Q: The target is a DUF2442 domain-containing protein from Brachyspira, possibly just one domain of it: MTFHKIKNVKALDNLILEIIFENEEIKYYDIKKLISEHKEFEILNDKTLFNLVKVDVGGYGISWNDDLDISCNTLYYSPS

The starting binder is a nanobody: DVQLVESGGGLVQAGGSLRLSCAASGFTISGNYMYWGRQAPGKGREWVSDISKSGSSTYYASSVKGRFTISRDNAKNTLYLQMNNLKPEDTALYYCVKGGGKSPSDTHEVWGQGTQVTVSS

Folding the sequences together gives this model.
Amino acid sequence: MTFHKIKNVKALDNLILEIIFENEEIKYYDIKKLISEHKEFEILNDKTLFNLVKVDVGGYGISWNDDLDISCNTLYYSPS
Amino acid sequence: DVQLVESGGGLVQAGGSLRLSCAASGFTISGNYMYWGRQAPGKGREWVSDISKSGSSTYYASSVKGRFTISRDNAKNTLYLQMNNLKPEDTALYYCVKGGGKSPSDTHEVWGQGTQVTVSS
């Protein structure tokens, strides 16, 4: 059982994230589904905020701010 | 000094419910990714659920989705796993795990010793 730590994240058009994991796997994550399930993520429709996404220290997740974040394992095991 | 202590396990009949608790000390769970994992007899460890630092997002393994709910109470420094409609295949040792936080000094995972859940048919 391992943490699928994140090496890099890139914000793409249409609310898509490109995620590169430490094992070099590349996955694409569509934020629109997350927004439909969790209203607190609706602010990511603002492209300025969406583009501020960063990998958290240690690669345990990604964050836009203190209130909006997603764990590395959530991103790894979510359907793309 | 970082420590995670799980409780709330036990023997329950199929269809029953249990609520696991994970009391954290030596750090605050606010600002940290928190996880539940489990290990069934004779099997490898697997991730069950996780919750983001802010609590804004959660993950569930497909085998437990819709039956288990992860939550945190930052004021009590405690992580929870509500387990409903338990099945014999949920029988396992359940681990609380701390992932990294937002500070550079808080970058390593810590594992609890686990609490046993046994579901009889």
């Amino acid at each position: 059982m391992t943490f699928h730590k994140i090496k890099n994240v890139k914000a793409l058009d249409n609310l898509i994230l490109e995620i590169i994991f430490e094992n070099e796997e590349i996955k694409y994550y569509d934020i629109k589904k997350l927004i439909s399930e969790h209203k607190e993520f609706e602010i990511l429709n603002d492209k300025t905020l969406f583009n501020l996404v960063k990998v958290d220290v240690g690669g345990y997740g990604i964050s836009w701010n203190d209130d909006l974040d997603i764990s590395c394992n959530t991103l790894y095991y979510s359907p793309s | 000094d970082v420590q995670l202590v799980e409780s709330g396990g036990g023997l329950v009949q199929a269809g029953g419910s249990l609520r696991l608790s994970c009391a954290a000390s030596g750090f605050t769970i606010s600002g940290n990714y928190m996880y539940w994992g489990r290990q069934a007899p004779g099997k490898g460890r697997e991730w069950v659920s996780d919750i983001s630092k802010s609590g804004s997002s959660t993950y569930y393994a497909s085998s437990v989705k819709g039956r288990f709910t992860i939550s945190r109470d930052n004021a009590k420094n405690t992580l929870y796993l509500q387990m409903n409609n338990l099945k014999p295949e949920d029988t396992a040792l359940y681990y609380c795990v701390k992932g990294g936080g937002k500070s550079p000094s808080d970058t390593h995972e810590v594992w609890g010793q686990g609490t046993q859940v046994t579901v009889s048919s």

How does it sit?

A: All structures and outcomes here are computed, not measured. Numbering runs sequentially along each chain, without an antibody scheme.

The binder's Y33 lies among target D56, Y60 and I70, while its serine-rich CDR2 faces acidic D67 and D69. Binder framework residues R45, W47 and W111 cover the target's N-terminus, and CDR3 reaches target F3, K5 and Y60.

Q: What does Y33F do? This CDR1 tyrosine hydrogen-bonds to target D56 and the backbone of I62 and I70.

A: The candidate is predicted to bind about as well as the start, so Y33 stays. Phenylalanine loses those bonds but keeps the packing, suggesting that the ring matters more than its hydroxyl.

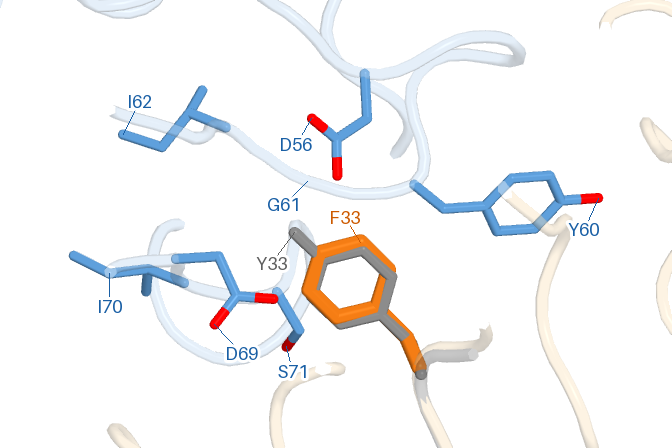
Y33F, with the old side chain gray, the new one orange, and target residues including D56, Y60 and I70 blue. These views use one predicted model apiece and draw its polar contacts as dashes; some don't hold up in repeat predictions, and the text doesn't count them.

Q: And S103I, where the CDR3 serine only grazes target V57?

A: Predicted binding is essentially unchanged, and S103 stays. Isoleucine also just brushes V57, probably burying too little surface to matter.

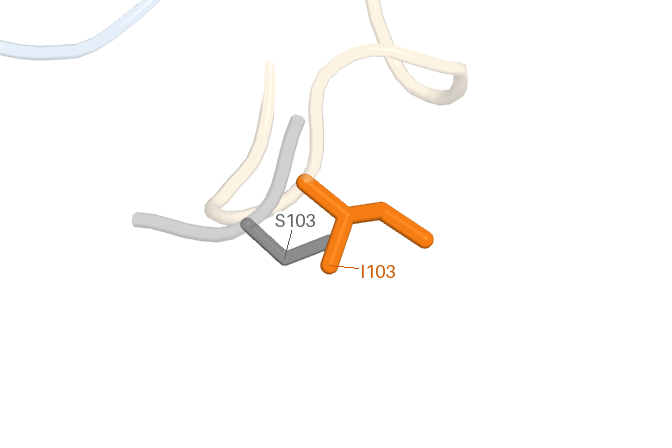
S103I, with no target residue near enough to draw.

Q: What about S54T/V97W/G99W? In CDR2, S54 hydrogen-bonds to target D69 and the D67 backbone. In CDR3, V97 rests on target F3, and G99 skims F3 and Y60.

A: This candidate is predicted to bind worse and is dropped. The tryptophans reach target M1, F3, K5 and Y60, but T54 loses the serine's bonds, and binder W47 leaves target T2. Added bulk may displace existing contacts, though no substitution is isolated.

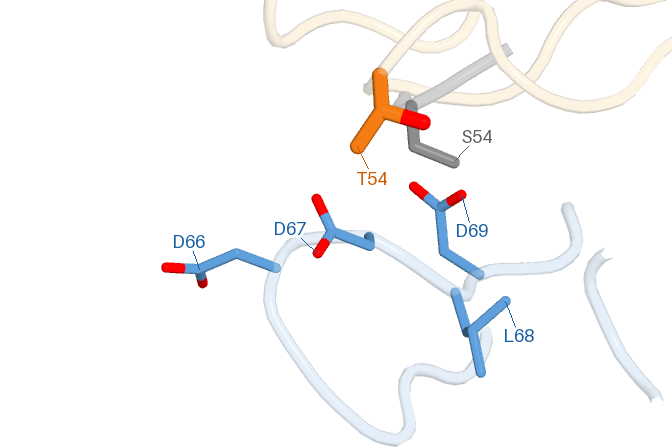
S54T beside target D66, D67, L68 and D69.

Q: How does Y33H/G100I/T107R fare? Y33 has its broad contact, while in CDR3, G100 grazes target Y60 and the T107 backbone hydrogen-bonds to it.

A: It is predicted to bind about equally, so the start stands. H33 keeps the bond to target D56 with less packing, I100 leans on Y60, and R107 finds no lasting partner. Gains and losses may cancel.

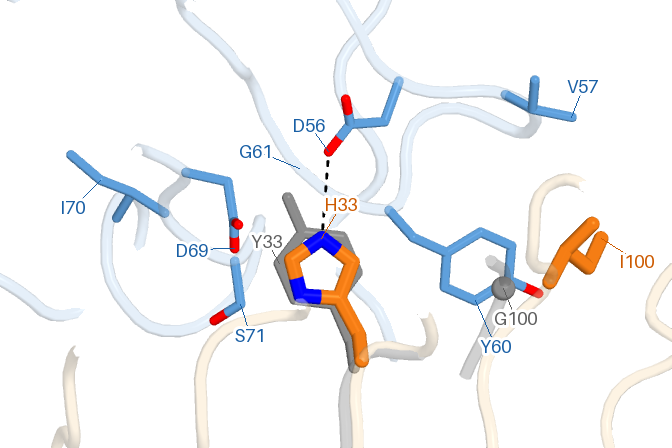
Y33H/G100I near target D56, Y60, D69 and S71.

Q: And S56N? This CDR2 serine touches target F41 and hydrogen-bonds to D69 and the D67 backbone.

A: It is predicted to bind better and becomes the best design so far. Asparagine gives up bonding to D69, keeps F41 and D67, and adds target E40. Its longer polar side chain may fill this edge more fully.

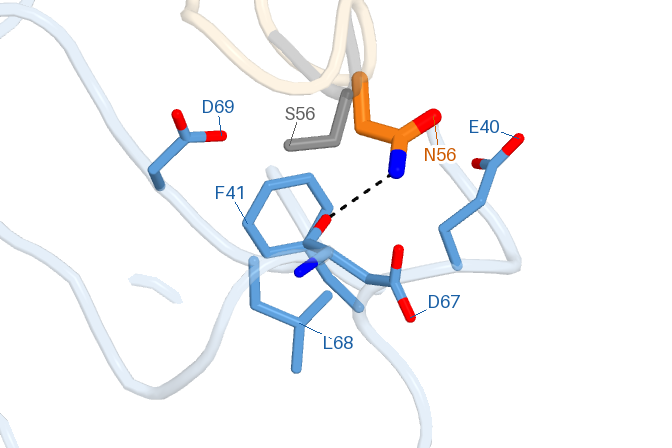
S56N with target E40, F41, D67 and D69.

Q: What does K102H do? In this design, the CDR3 lysine only brushes target V57 and D66.

A: Predicted binding is much the same, and K102 stays. Histidine makes no stable contact, but there is probably little to lose in this arrangement.

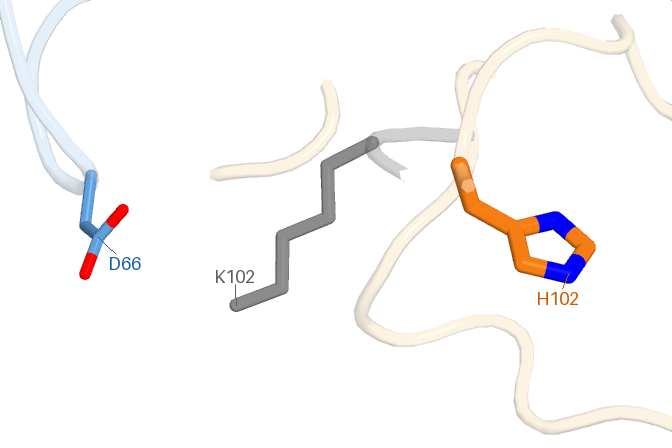
K102H near target D66.

Q: What about Y33S/S52H/Y59N? Y33 spans target D56, Y60 and I70. In CDR2, S52 hydrogen-bonds to target D69, and Y59 lies against helical T74 and Y77.

A: The candidate is predicted to bind far worse and is set aside. H52 reaches some of Y33's former partners, but S33 loses contact and N59 keeps only T74. Removing both rings likely sacrifices too much packing.

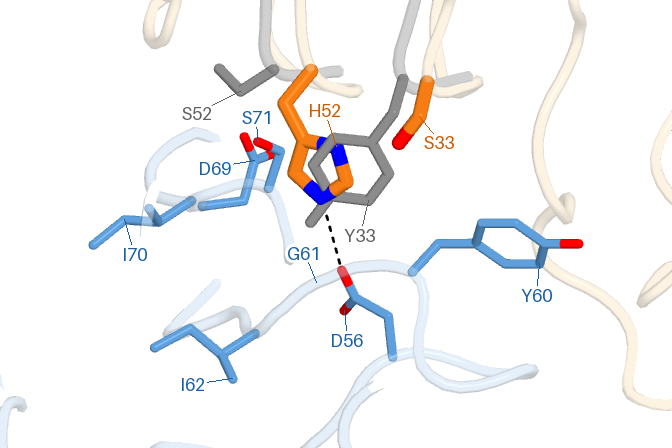
Y33S/S52H among target D56, Y60, D69 and S71.

Q: And D50Y/G99I/G100M? D50 in CDR2 hydrogen-bonds to target S71 and T74, and both glycines lightly touch target Y60.

A: It is predicted to bind far worse and is discarded. Its placement is too uncertain for reading contacts. Tyrosine may crowd the aspartate's small polar site, but either glycine substitution could contribute.

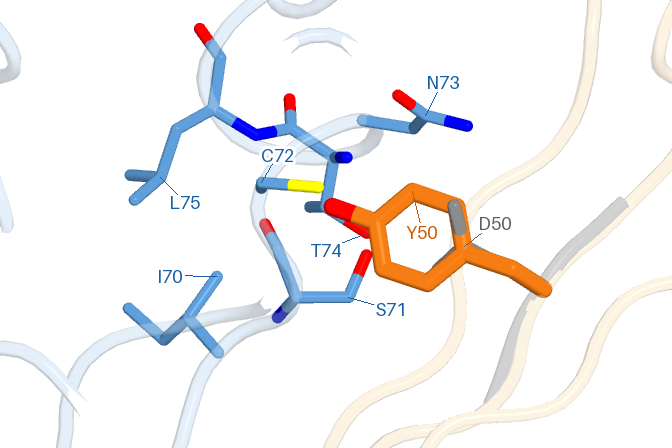
D50Y laid onto the earlier design's pose, near target S71, N73 and T74.

Q: How about Y35R/S52D/S54Q? Y35 in CDR1 contacts target F3, S71 and N73, and both serines hydrogen-bond to target D69.

A: This one is predicted to bind far worse, with no reliable binding geometry, and is dropped. Placing an acid beside D69 and exchanging a packed ring for a charge are both plausible causes.

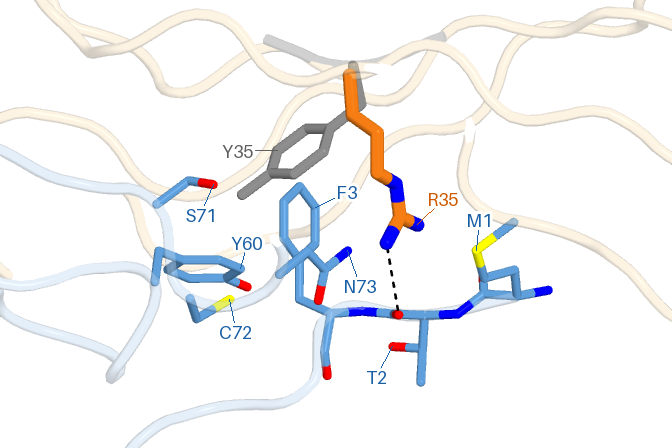
Y35R with target F3, S71 and N73.

Q: What of K53D/S54Y/E109S? K53 in CDR2 forms a salt bridge with target D56, S54 bonds to D67 and D69, and E109 in CDR3 contacts F3 and Y60.

A: It is predicted to bind worse, so the S56N design stays. D53 sits near the like-charged target D69, Y54 merely grazes D66, and S109 loses the hydrogen bond to Y60. Repulsion and lost bonds probably both contribute.

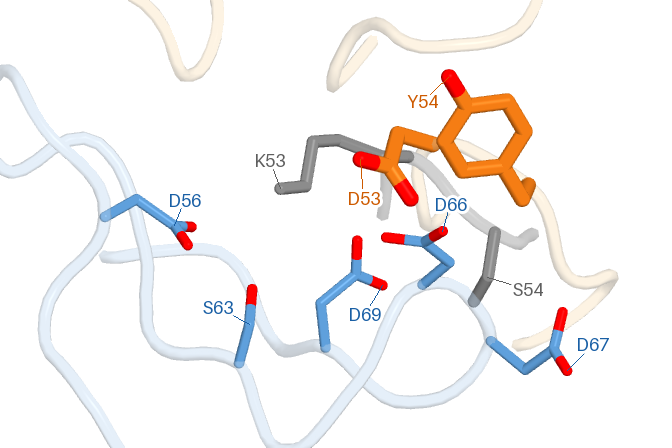
K53D/S54Y facing target D56, D66, D67 and D69.

Q: And S54K/N56Y/S57W, all in CDR2? S54 bonds to target D67 and D69, N56 touches E40, F41 and D67, and S57 meets F41 and the D69 backbone.

A: The candidate is predicted to bind better, and all three substitutions carry forward. K54 forms a salt bridge with target D67, Y56 lies against E40 and D67, and W57 nestles among L34, I35, H38, F41, I70 and T74. Filling that largely hydrophobic patch is a plausible reason, although the gain belongs to the set.

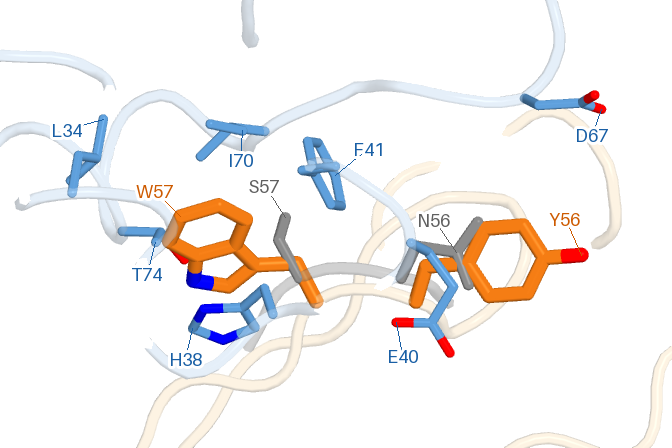
N56Y/S57W with target L34, H38, E40, F41 and I70.

Q: What about G100Y/K102S/E109Y? Here G100 skims target Y60, K102 pairs with D66, and E109 pairs with K5 while contacting F3 and Y60.

A: It is predicted to bind worse and is not kept. Both tyrosines contact Y60, and Y109 bonds to the target's H4 backbone, but both salt bridges disappear. The new contacts may not repay that loss and the disturbed contacts at target M1 and T2.

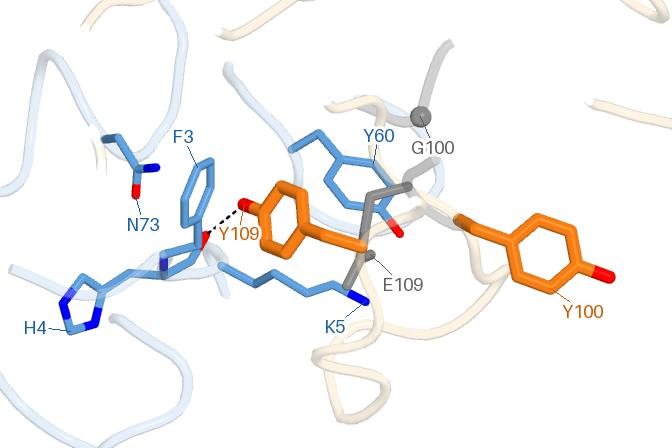
G100Y/E109Y near target F3, H4, K5 and Y60.

Q: How does D50Q/Y59I/K102L fare? D50 bonds to target S71 and T74, Y59 covers T74 and Y77, and K102 pairs with D66.

A: This candidate is predicted to bind far worse and is dropped. Q50 retains the hydrogen bonds, but I59 trades Y77 for target N73, and L102 has no steady partner. Lost aromatic packing may contribute, alongside the altered charges.

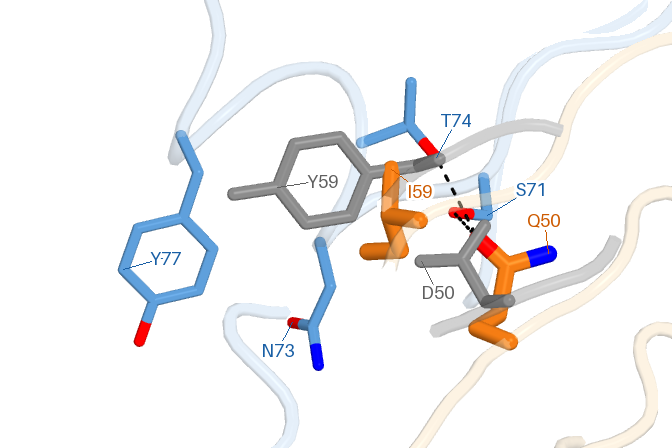
D50Q/Y59I beside target S71, N73, T74 and Y77.

Q: And Y59F alone, at that same contact with target T74 and Y77?

A: It is predicted to bind far worse, so Y59 stays. F59 keeps T74 but loses Y77, while binder W47 leaves target T2 and F3, and W57 leaves I35. The hydroxyl may help seat this region, but it has no modelled hydrogen bond in the best design so far, so the size of the drop is not fully explained.

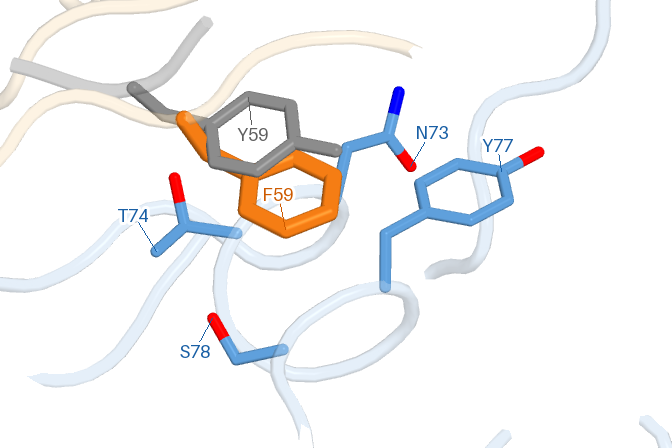
Y59F with target N73, T74, Y77 and S78.

Q: What about Y33H/Y59T/G100W? Y33 lies among target D56, Y60 and I70, Y59 meets T74 and Y77, and G100 grazes Y60.

A: It is predicted to bind worse and is set aside. H33 contacts only target D69 and S71, T59 bonds to T74 but misses Y77, and W100 rests on Y60. Since an earlier combination tolerates Y33H, suspicion leans toward Y59T, without proof.

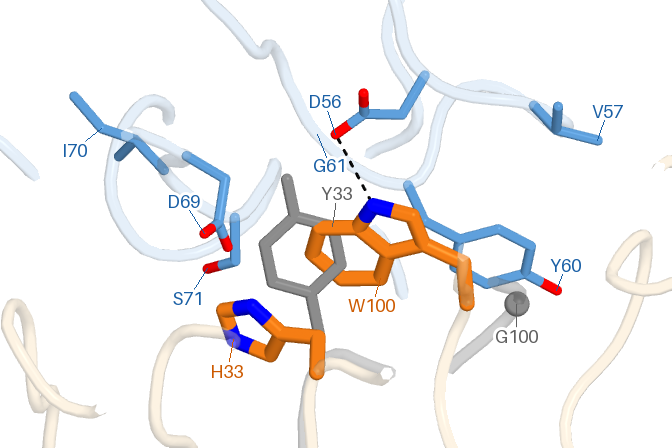
Y33H/G100W near target D56, Y60, D69 and S71.

Q: And K53A/K54S/Y56S? The lysines pair with target D56 and D67 respectively, and Y56 lies against E40 and D67.

A: The candidate is predicted to bind better and becomes the best design so far. A53 hardly touches the target, but the restored serines hydrogen-bond to D69 and the D67 backbone, and S52 regains its bond to D69. Binder K102 shifts from target D66 to D69, and binder K65 pairs with E37. Small hydroxyl side chains seem to suit this acidic stretch, and W57 evidently does not need K54 or Y56.

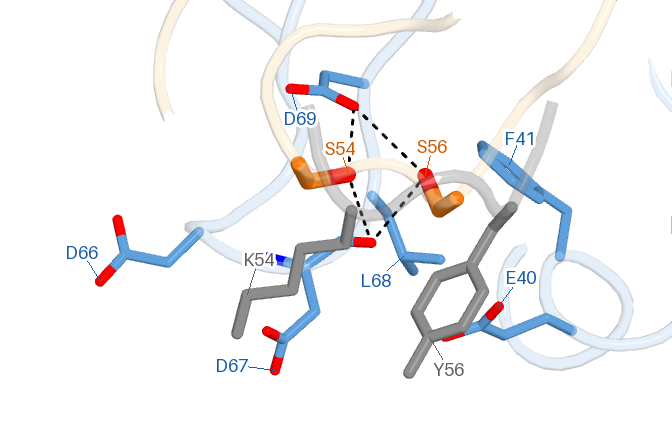
K54S/Y56S beside target E40, F41, D67 and D69.

Q: What does K102Y do? The lysine now touches target D56, hydrogen-bonds to S63 and forms a salt bridge with D69.

A: It is predicted to bind worse, so K102 stays. Tyrosine keeps the packing and hydrogen-bonds to D69, but loses the salt bridge and the S63 bond. Positive charge probably matters more now that this position reaches into the acidic patch.

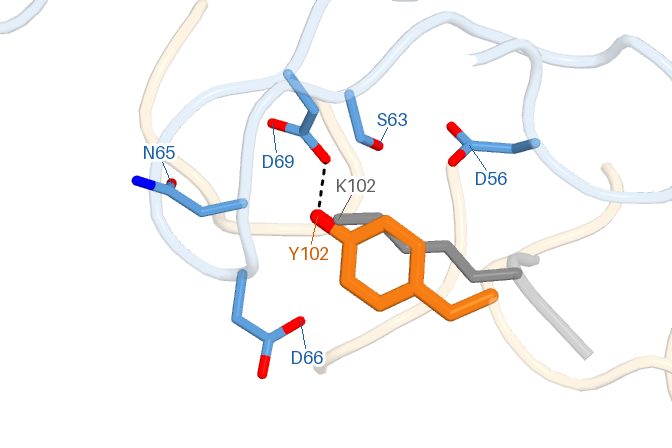
K102Y with target D56, S63 and D69.

Q: Which design is best overall?

A: The start with K53A/S57W, which is predicted to bind far better than the original, with a confidently modelled interface: DVQLVESGGGLVQAGGSLRLSCAASGFTISGNYMYWGRQAPGKGREWVSDISASGSWTYYASSVKGRFTISRDNAKNTLYLQMNNLKPEDTALYYCVKGGGKSPSDTHEVWGQGTQVTVSS

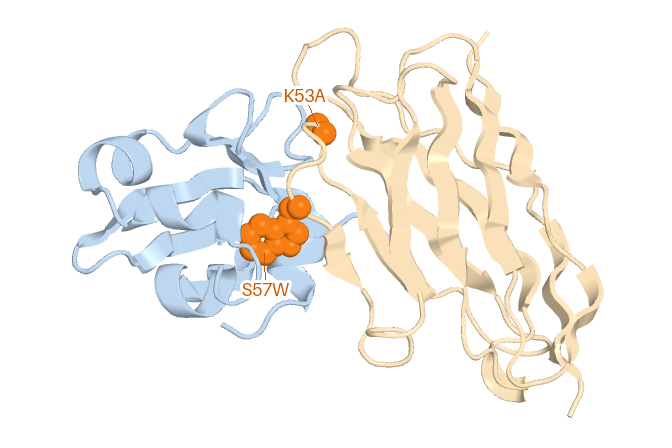
The final complex, with the target pale blue, the binder pale orange and the K53A/S57W side chains as orange spheres.

Q: What does this target want from a binder?

A: The predictions favor aromatic packing around a compact polar network. On the binder, that means tryptophan at 57 for the target's L34, I35, F41 and I70 patch, specifically tyrosine at 59 against T74 and Y77, and a ring at 33, where the hydroxyl is dispensable. Binder Y35, W47 and E109 cover the region around target F3.

They also favor keeping binder D50 against target S71 and T74, serines at 52, 54 and 56 around D67 and D69, and lysine at 102, which reaches D69 in the design carrying A53. They disfavor replacing Y59, and combinations that put acids near target D69, enlarge binder positions 50 or 99, or trade established polar contacts for bulk.